Side-chain changes in a minibinder against a predicted thioesterase

The site on this target, a predicted thioesterase from Alphaproteobacteria, posed a mixed chemical problem. A binder had to satisfy the backbone hydrogen-bonding groups of an exposed strand, cover a largely nonpolar helix and loop beside it, and accommodate charges of both signs around the margins. All structures and binding outcomes described here were computed, not measured.

Target sequence: MAVFTKTVPVRFEDCDPAGIGFYPRILMMVNRLIEDFFDEALGYPWRQLHGVERRAVPTVRLEVDFKGPLRQGDALTLDLRVLKVGRSAFTVAVTGAVGGDERFVSTQVLVYTTAGSEVAALPMPDSLRSALGRYHPQ

Starting binder, 80 residues: MSYRVIIEISNPSEVSLREALEILIRLGEEFGYELVSPEYEGEAEVTVSKDGSLKVIRVGGTLDVIFRKDGKELFRVTFS

Folding the sequences together gives this model.
Amino acid sequence: MAVFTKTVPVRFEDCDPAGIGFYPRILMMVNRLIEDFFDEALGYPWRQLHGVERRAVPTVRLEVDFKGPLRQGDALTLDLRVLKVGRSAFTVAVTGAVGGDERFVSTQVLVYTTAGSEVAALPMPDSLRSALGRYHPQ
Amino acid sequence: MSYRVIIEISNPSEVSLREALEILIRLGEEFGYELVSPEYEGEAEVTVSKDGSLKVIRVGGTLDVIFRKDGKELFRVTFS
């Protein structure tokens, strides 16, 4: 089972005035990780999805459990794995840790859809489903 | 202190997760971080104008922040 991993710094701009990571900015890092996952790990870049296939993969639900604070200067290791692959939707888990200490656990539900003014769920292509399967535990 | 945040996007054709997160950042910076934090008590309704400005109405009740445009819910944030 594969895990997609990146380590990113928690910067001054990611923190509130008390120096604690402000959760929407931390979740922006998670959103970027998912974009990188498509570009770097799945072999299914966003430009191919949107520009060529005219499809989208919007998030419809995100849950995150924060277990401890993130602070400016922390080296945050983000691990992504796939929890569930359905017909049109899939669920990813992203955990964030500092020095091996888990600071949050998140899940997101994403849906494969048409792009444009009318958004409708569609069956994922077999190639996308297969690529996601490489990151799904057995 | 541990806490849970739930973000539900009711209309993904109108707002992406990235855009919802940008709105939450602006809400904290413009109206106070307490409105987007687990210490918030009550329900807030945030109206997003077509020029991008935010109007905050505290309505009481559950621990929710609801973001609306033209009377329709865009997304909501729940703390627990």

In the starting model, the binder's first strand, from Tyr3 to Ile9, paired with the target strand running from Val60 to Phe66. The binder's first helix lay against target Pro24, Arg25, Leu27 and Met28, and the following loop reached target Asp16, Pro17, Phe22 and Tyr23. Each variant was made from the best design so far and compared with it.

Variant 1. Given E8V/L17T, the binder was predicted to bind the target no differently. On the first strand, binder Glu8 had formed a salt bridge with target Arg61, whereas valine only grazed Val60 and Arg61. In the helix, binder Leu17 had rested against target Thr59 and Leu62; threonine instead hydrogen-bonded to Thr59 and touched Asn31. The new polar contact may have offset the losses. Neither change was kept.

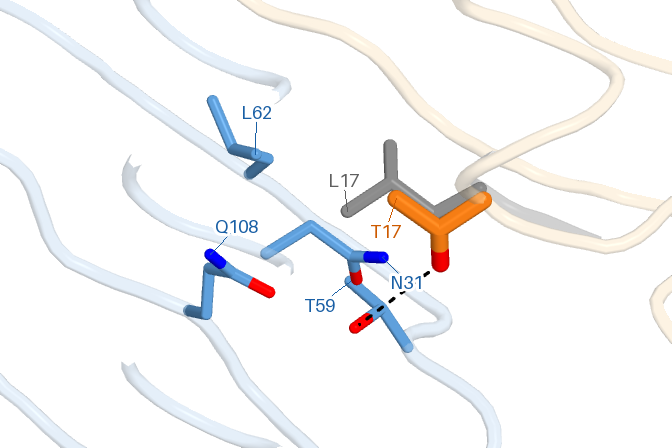
L17T is shown near target Asn31, Thr59, Leu62 and Gln108, with the old side chain gray, the new one orange and target residues blue. In every panel, a dashed line is a polar contact in that particular model; a bond that most other predictions lack is treated as absent in the text.

Variant 2. By the model's reckoning, the E8D variant was as good a binder as the starting design. Aspartate is one methylene shorter than glutamate, but it still lay against target Arg61 and preserved the salt bridge. The flexible arginine could presumably reach either acid. Glu8 was retained.

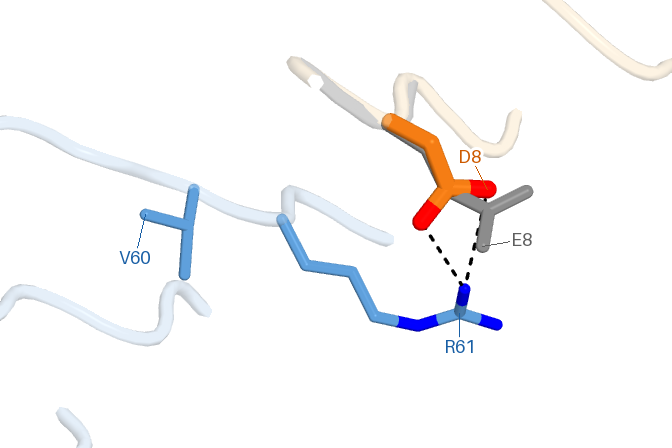
E8D is shown with target Val60 and Arg61.

Variant 3. With S2A/E8N in place, the target was expected to be engaged about as well as before. Binder Ser2 had only brushed target Phe66 and Lys67, and alanine remained marginally in reach of Phe66. Asn8 replaced the salt bridge to target Arg61 with a hydrogen bond, again suggesting that position 8 did not need a charge. The starting design remained the best so far.

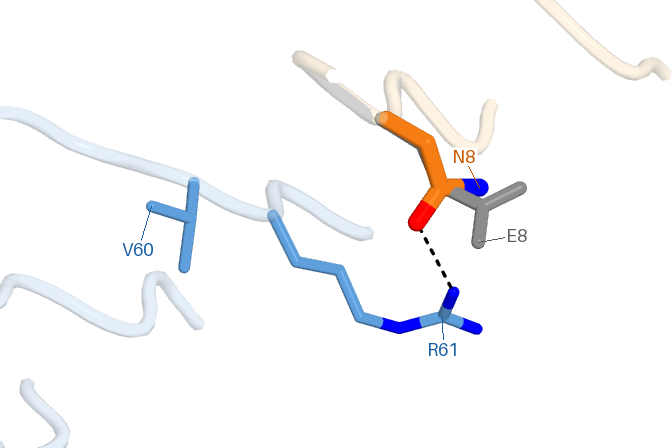
E8N is shown beside target Val60 and Arg61.

Variant 4. I6Y appeared inconsequential for predicted binding. Tyrosine lay against target Glu63 as the binder's isoleucine had, so the larger ring found no new partner. Binder Glu8, on the same face of the strand, lost its contact and salt bridge with target Arg61 at no evident net cost. The change was not adopted.

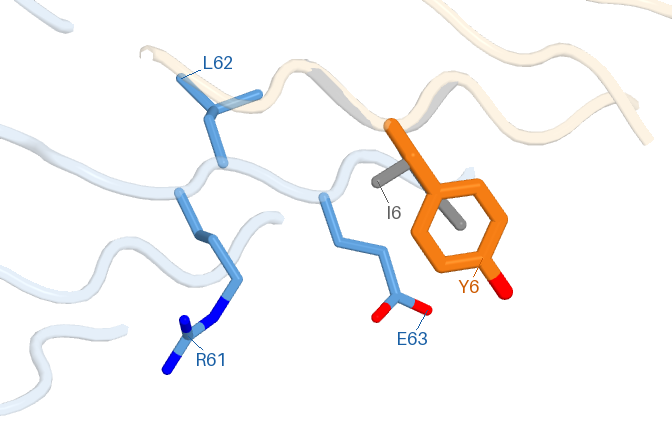
I6Y is shown with target Arg61, Leu62 and Glu63.

Variant 5. When E29T/Y33F was introduced, computed binding stayed about the same. Binder Glu29, in the helix, had formed a salt bridge with target Arg25, while threonine made no persistent contact. In the loop, Phe33 covered target Asp16, Pro17 and Phe22 just as Tyr33 had. Neither the salt bridge nor the tyrosine hydroxyl seemed essential, and the starting sequence stood.

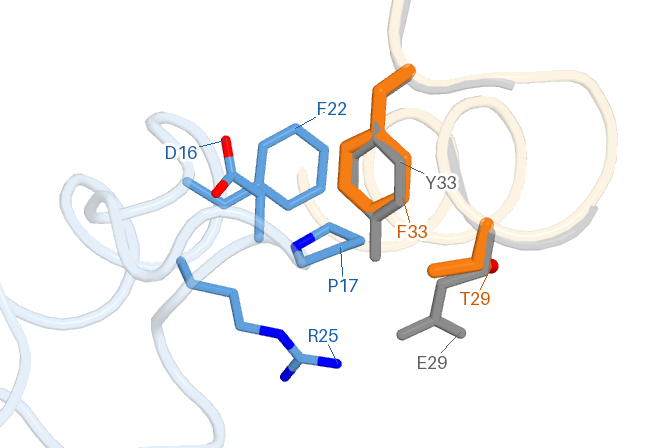
Y33F and E29T are shown with target Asp16, Pro17, Phe22 and Arg25.

Variant 6. Predicted affinity for the I7S/I9Q variant fell sharply. Binder Ile7 and Ile9 had made backbone hydrogen bonds to target Leu62 and Val60, respectively, and Ile9 also rested against Val60. The variant could not be placed reliably on the target, so its contacts were unknown. Isoleucine favors strand geometry and shields backbone hydrogen bonds from water, and polar replacements may have undermined both roles. The two changes were not separated, and both were discarded.

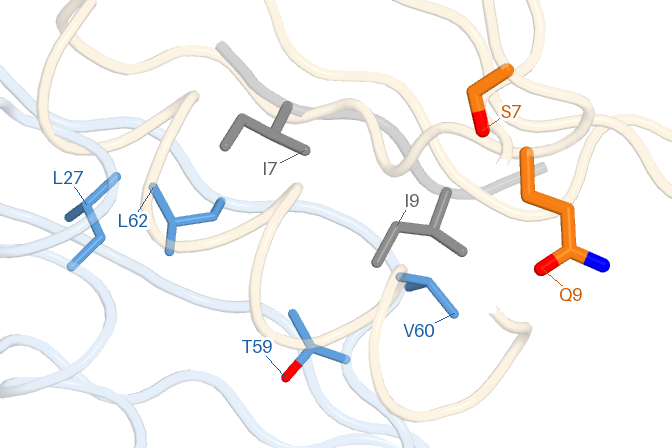
I9Q and I7S are shown with target Leu27, Thr59, Val60 and Leu62, the variant superimposed on the earlier design's pose.

Variant 7. Given Y33K, the binder was predicted to bind the target better. Tyrosine in this binder loop had contacted target Asp16, Pro17 and Phe22. Lysine gave up Pro17, kept the other contacts and hydrogen-bonded to the backbone of target Cys15; elsewhere, binder Ile7 settled against target Leu62. Since phenylalanine had brought no gain, the benefit plausibly came from a flexible chain placing a positive amine near a backbone carbonyl and the acidic Asp16. This variant became the best design so far.

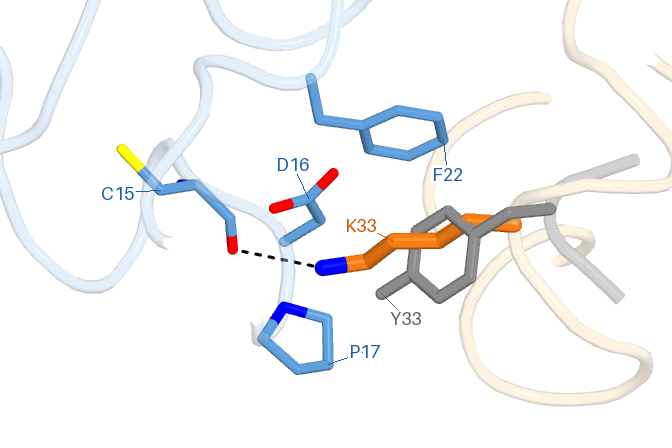
Y33K is shown with target Cys15, Asp16, Pro17 and Phe22.

Variant 8. In the model, the E8K variant bound about as well as the best design so far, which now carried Lys33. Reversing the charge removed the salt bridge to target Arg61 and left lysine only skimming Val60 and Arg61. Binder Ser13 gained contact with target Ser117, while binder Ile7 lost its side-chain contact with target Leu62. Position 8 had now tolerated acidic, neutral and basic residues, probably because it faced solvent. The change was dropped.

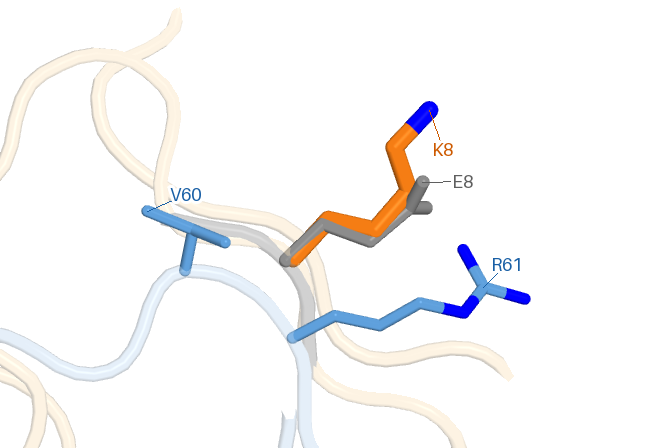
E8K is shown next to target Val60 and Arg61.

Variant 9. With I7V in place, predicted engagement of the target matched that of the best design so far. Valine preserved the backbone hydrogen bond to target Leu62 but lost the side-chain contact. Binder Ser13 and Val77 picked up target Ser117 and Tyr23, respectively, while binder Val5 lost its packing against target Val64. A smaller beta-branched, nonpolar residue seemed sufficient to sustain the pairing. Ile7 was retained.

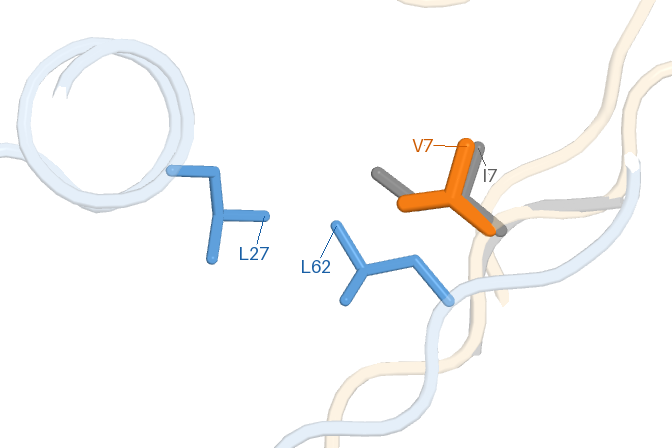
I7V is shown with target Leu27 and Leu62.

Variant 10. I7E/I25Y appeared strongly unfavorable to predicted binding. Binder Ile7 had paired with and leaned against target Leu62, and binder Ile25, in the helix, had contacted target Pro24 and Arg25. No dependable binding arrangement emerged for the variant. Glutamate may have put a charge in a nonpolar seam, or tyrosine may have crowded the helix. Both sharp declines had involved a polar residue at position 7, though never on its own. The variant was rejected.

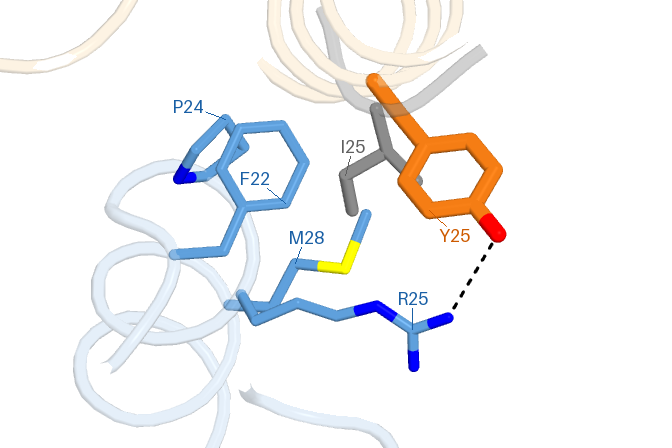
I25Y is shown with target Phe22, Pro24, Arg25 and Met28.

Variant 11. When L21R was introduced, modelled binding weakened. Binder Leu21 had fitted against Pro24, Leu27 and Met28 of the target helix, and arginine no longer reached Leu27. Other packing loosened too: binder Val5, Arg18 and Leu24 drew away from target Val64, Met28 and Pro24, respectively. This nonpolar patch likely suited a compact aliphatic side chain better than a long, charged one. Leu21 stayed.

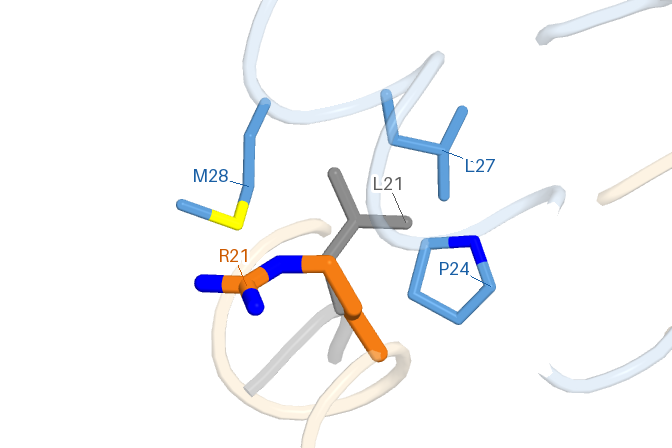
L21R is shown with target Pro24, Leu27 and Met28.

Variant 12. Predicted affinity for the Y3I/L21Y variant went down. Binder Ile3 kept the backbone hydrogen bond to target Phe66 but lost the tyrosine ring's packing there. Tyr21 retained leucine's partners and added a hydrogen bond to target Asn31, and binder Leu24 and Ile25 also gained contacts. However, binder Arg4 lost its salt bridge to target Asp65, and binder Val5 and Leu17 parted from target Tyr23 and Leu62. The bulkier Tyr21 may have shifted the interface, although the missing ring at position 3 could equally have been responsible. Neither change was kept.

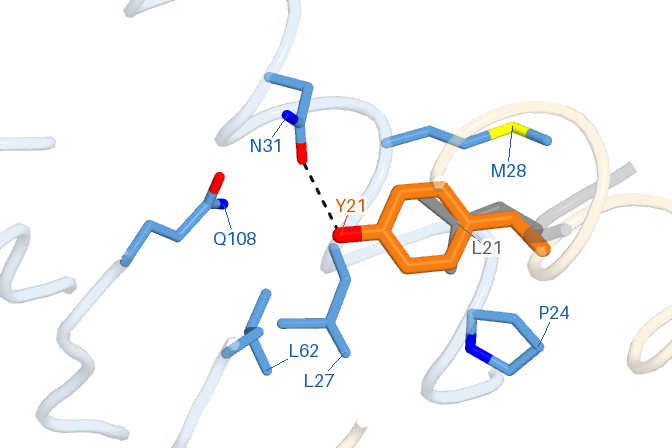
L21Y is shown with target Pro24, Leu27, Met28, Asn31, Leu62 and Gln108.

Variant 13. Given L17Q/V36K, the binder was predicted to bind the target worse. Binder Gln17 kept contact with target Thr59 but lost Leu62. Binder Val36 had rested against target Phe22 and hydrogen-bonded through its backbone to Tyr23; lysine held neither interaction, and nearby binder Lys33 lost its packing against target Asp16 and Phe22. Because Thr17 had given up Leu62 without an apparent penalty, disruption of the loop was the likelier cause, though it was not isolated. Both changes were discarded.

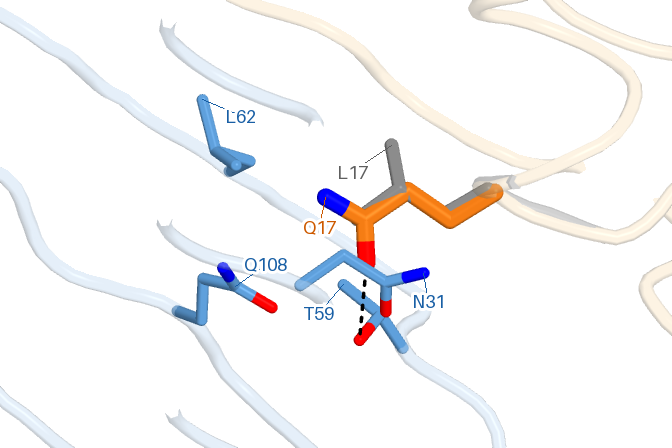
L17Q is shown with target Asn31, Thr59, Leu62 and Gln108.

Variant 14. By the model's reckoning, the R18K/F67D variant was a stronger binder than the best design so far. In the helix, binder Lys18 lay against target Met28 as arginine had. Binder position 67, on the fourth strand, made no lasting contact with the target as either phenylalanine or aspartate. The contacts did not explain the gain, and neither change could be credited alone. Both were carried forward with Y33K.

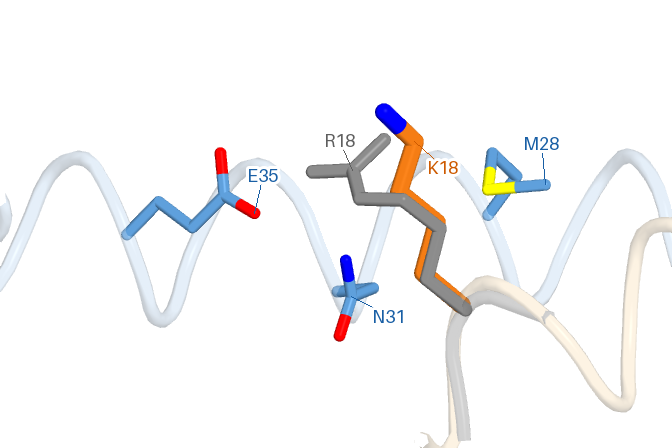
R18K is shown with target Met28, Asn31 and Glu35.

Variant 15. With Y3W in place, the target was expected to be engaged as well as by the best design so far. Tryptophan preserved the binder's backbone hydrogen bond and ring contact with target Phe66 and extended to target Tyr23. This aromatic corner apparently accepted a larger ring without rewarding it, and Tyr3 was retained.

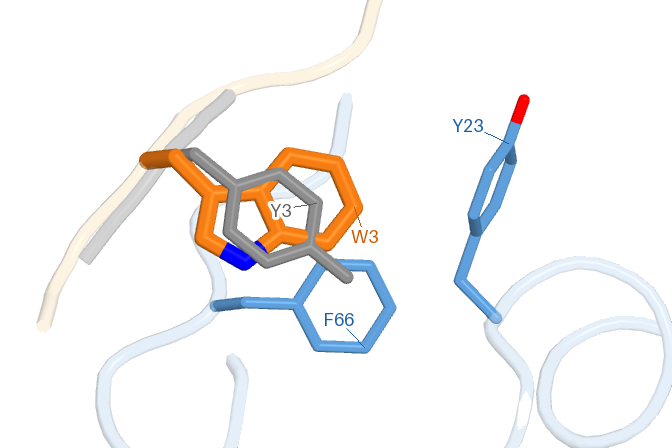
Y3W is shown with target Tyr23 and Phe66.

Variant 16. V5I/E22L seemed to make little difference to computed binding. Like valine, binder Ile5 contacted target Tyr23, Val64 and Phe66 and kept the backbone hydrogen bond to Val64. In the helix, Leu22 touched target Met28 as glutamate had. Binder Ser13 gained a hydrogen bond to the backbone of target Ser117, while binder Arg4 and Ile7 lost packing against target Glu63 and Leu62. The added nonpolar bulk gave no evident net benefit, and neither change was adopted.

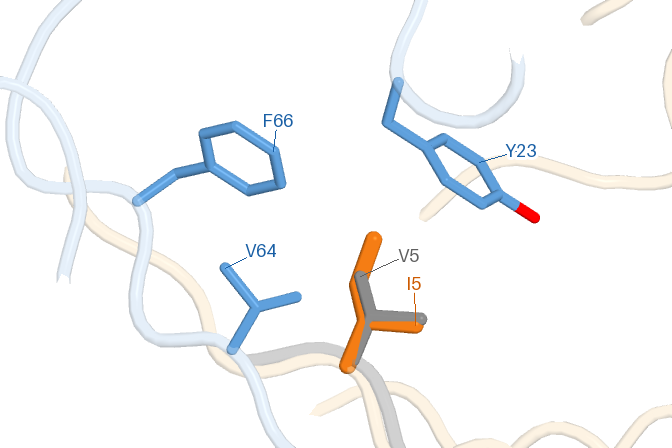
V5I is shown with target Tyr23, Val64 and Phe66.

The best design overall was variant 14, carrying R18K/Y33K/F67D. Its predicted binding was far better than that of the starting design, and its interface was modelled with confidence.

Final binder sequence: MSYRVIIEISNPSEVSLKEALEILIRLGEEFGKELVSPEYEGEAEVTVSKDGSLKVIRVGGTLDVIDRKDGKELFRVTFS

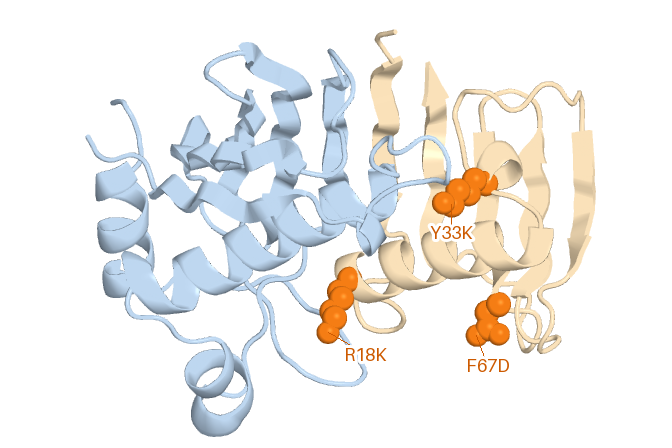
The whole final complex is shown with the target pale blue, the binder pale orange and side chains that differ from the start as orange spheres.

The predictions favored a binder whose first strand paired through positions 3, 5, 7 and 9 with target Phe66, Val64, Leu62 and Val60. Suitable side chains were an aromatic ring at 3, valine or isoleucine at 5 and 7, and isoleucine at 9. On the binder helix, they favored leucine at 21 against target Pro24, Leu27 and Met28, with Ile25 alongside. In the loop, they favored lysine at 33 near target Cys15 and Asp16, the only gain traced to a single change, and keeping Val36 against target Phe22 and Tyr23. Lys18 and Asp67 in the binder were supported only as a pair.

The salt bridges from binder positions 8 and 29 appeared dispensable, and extra bulk at 3, 5 or 6 brought no predicted gain. The predictions argued against arginine at 21. With less certainty, because the changes came in pairs, they also argued against polar residues at 7 and 9, tyrosine at 21 or 25, loss of the ring at 3, and glutamine at 17 combined with lysine at 36.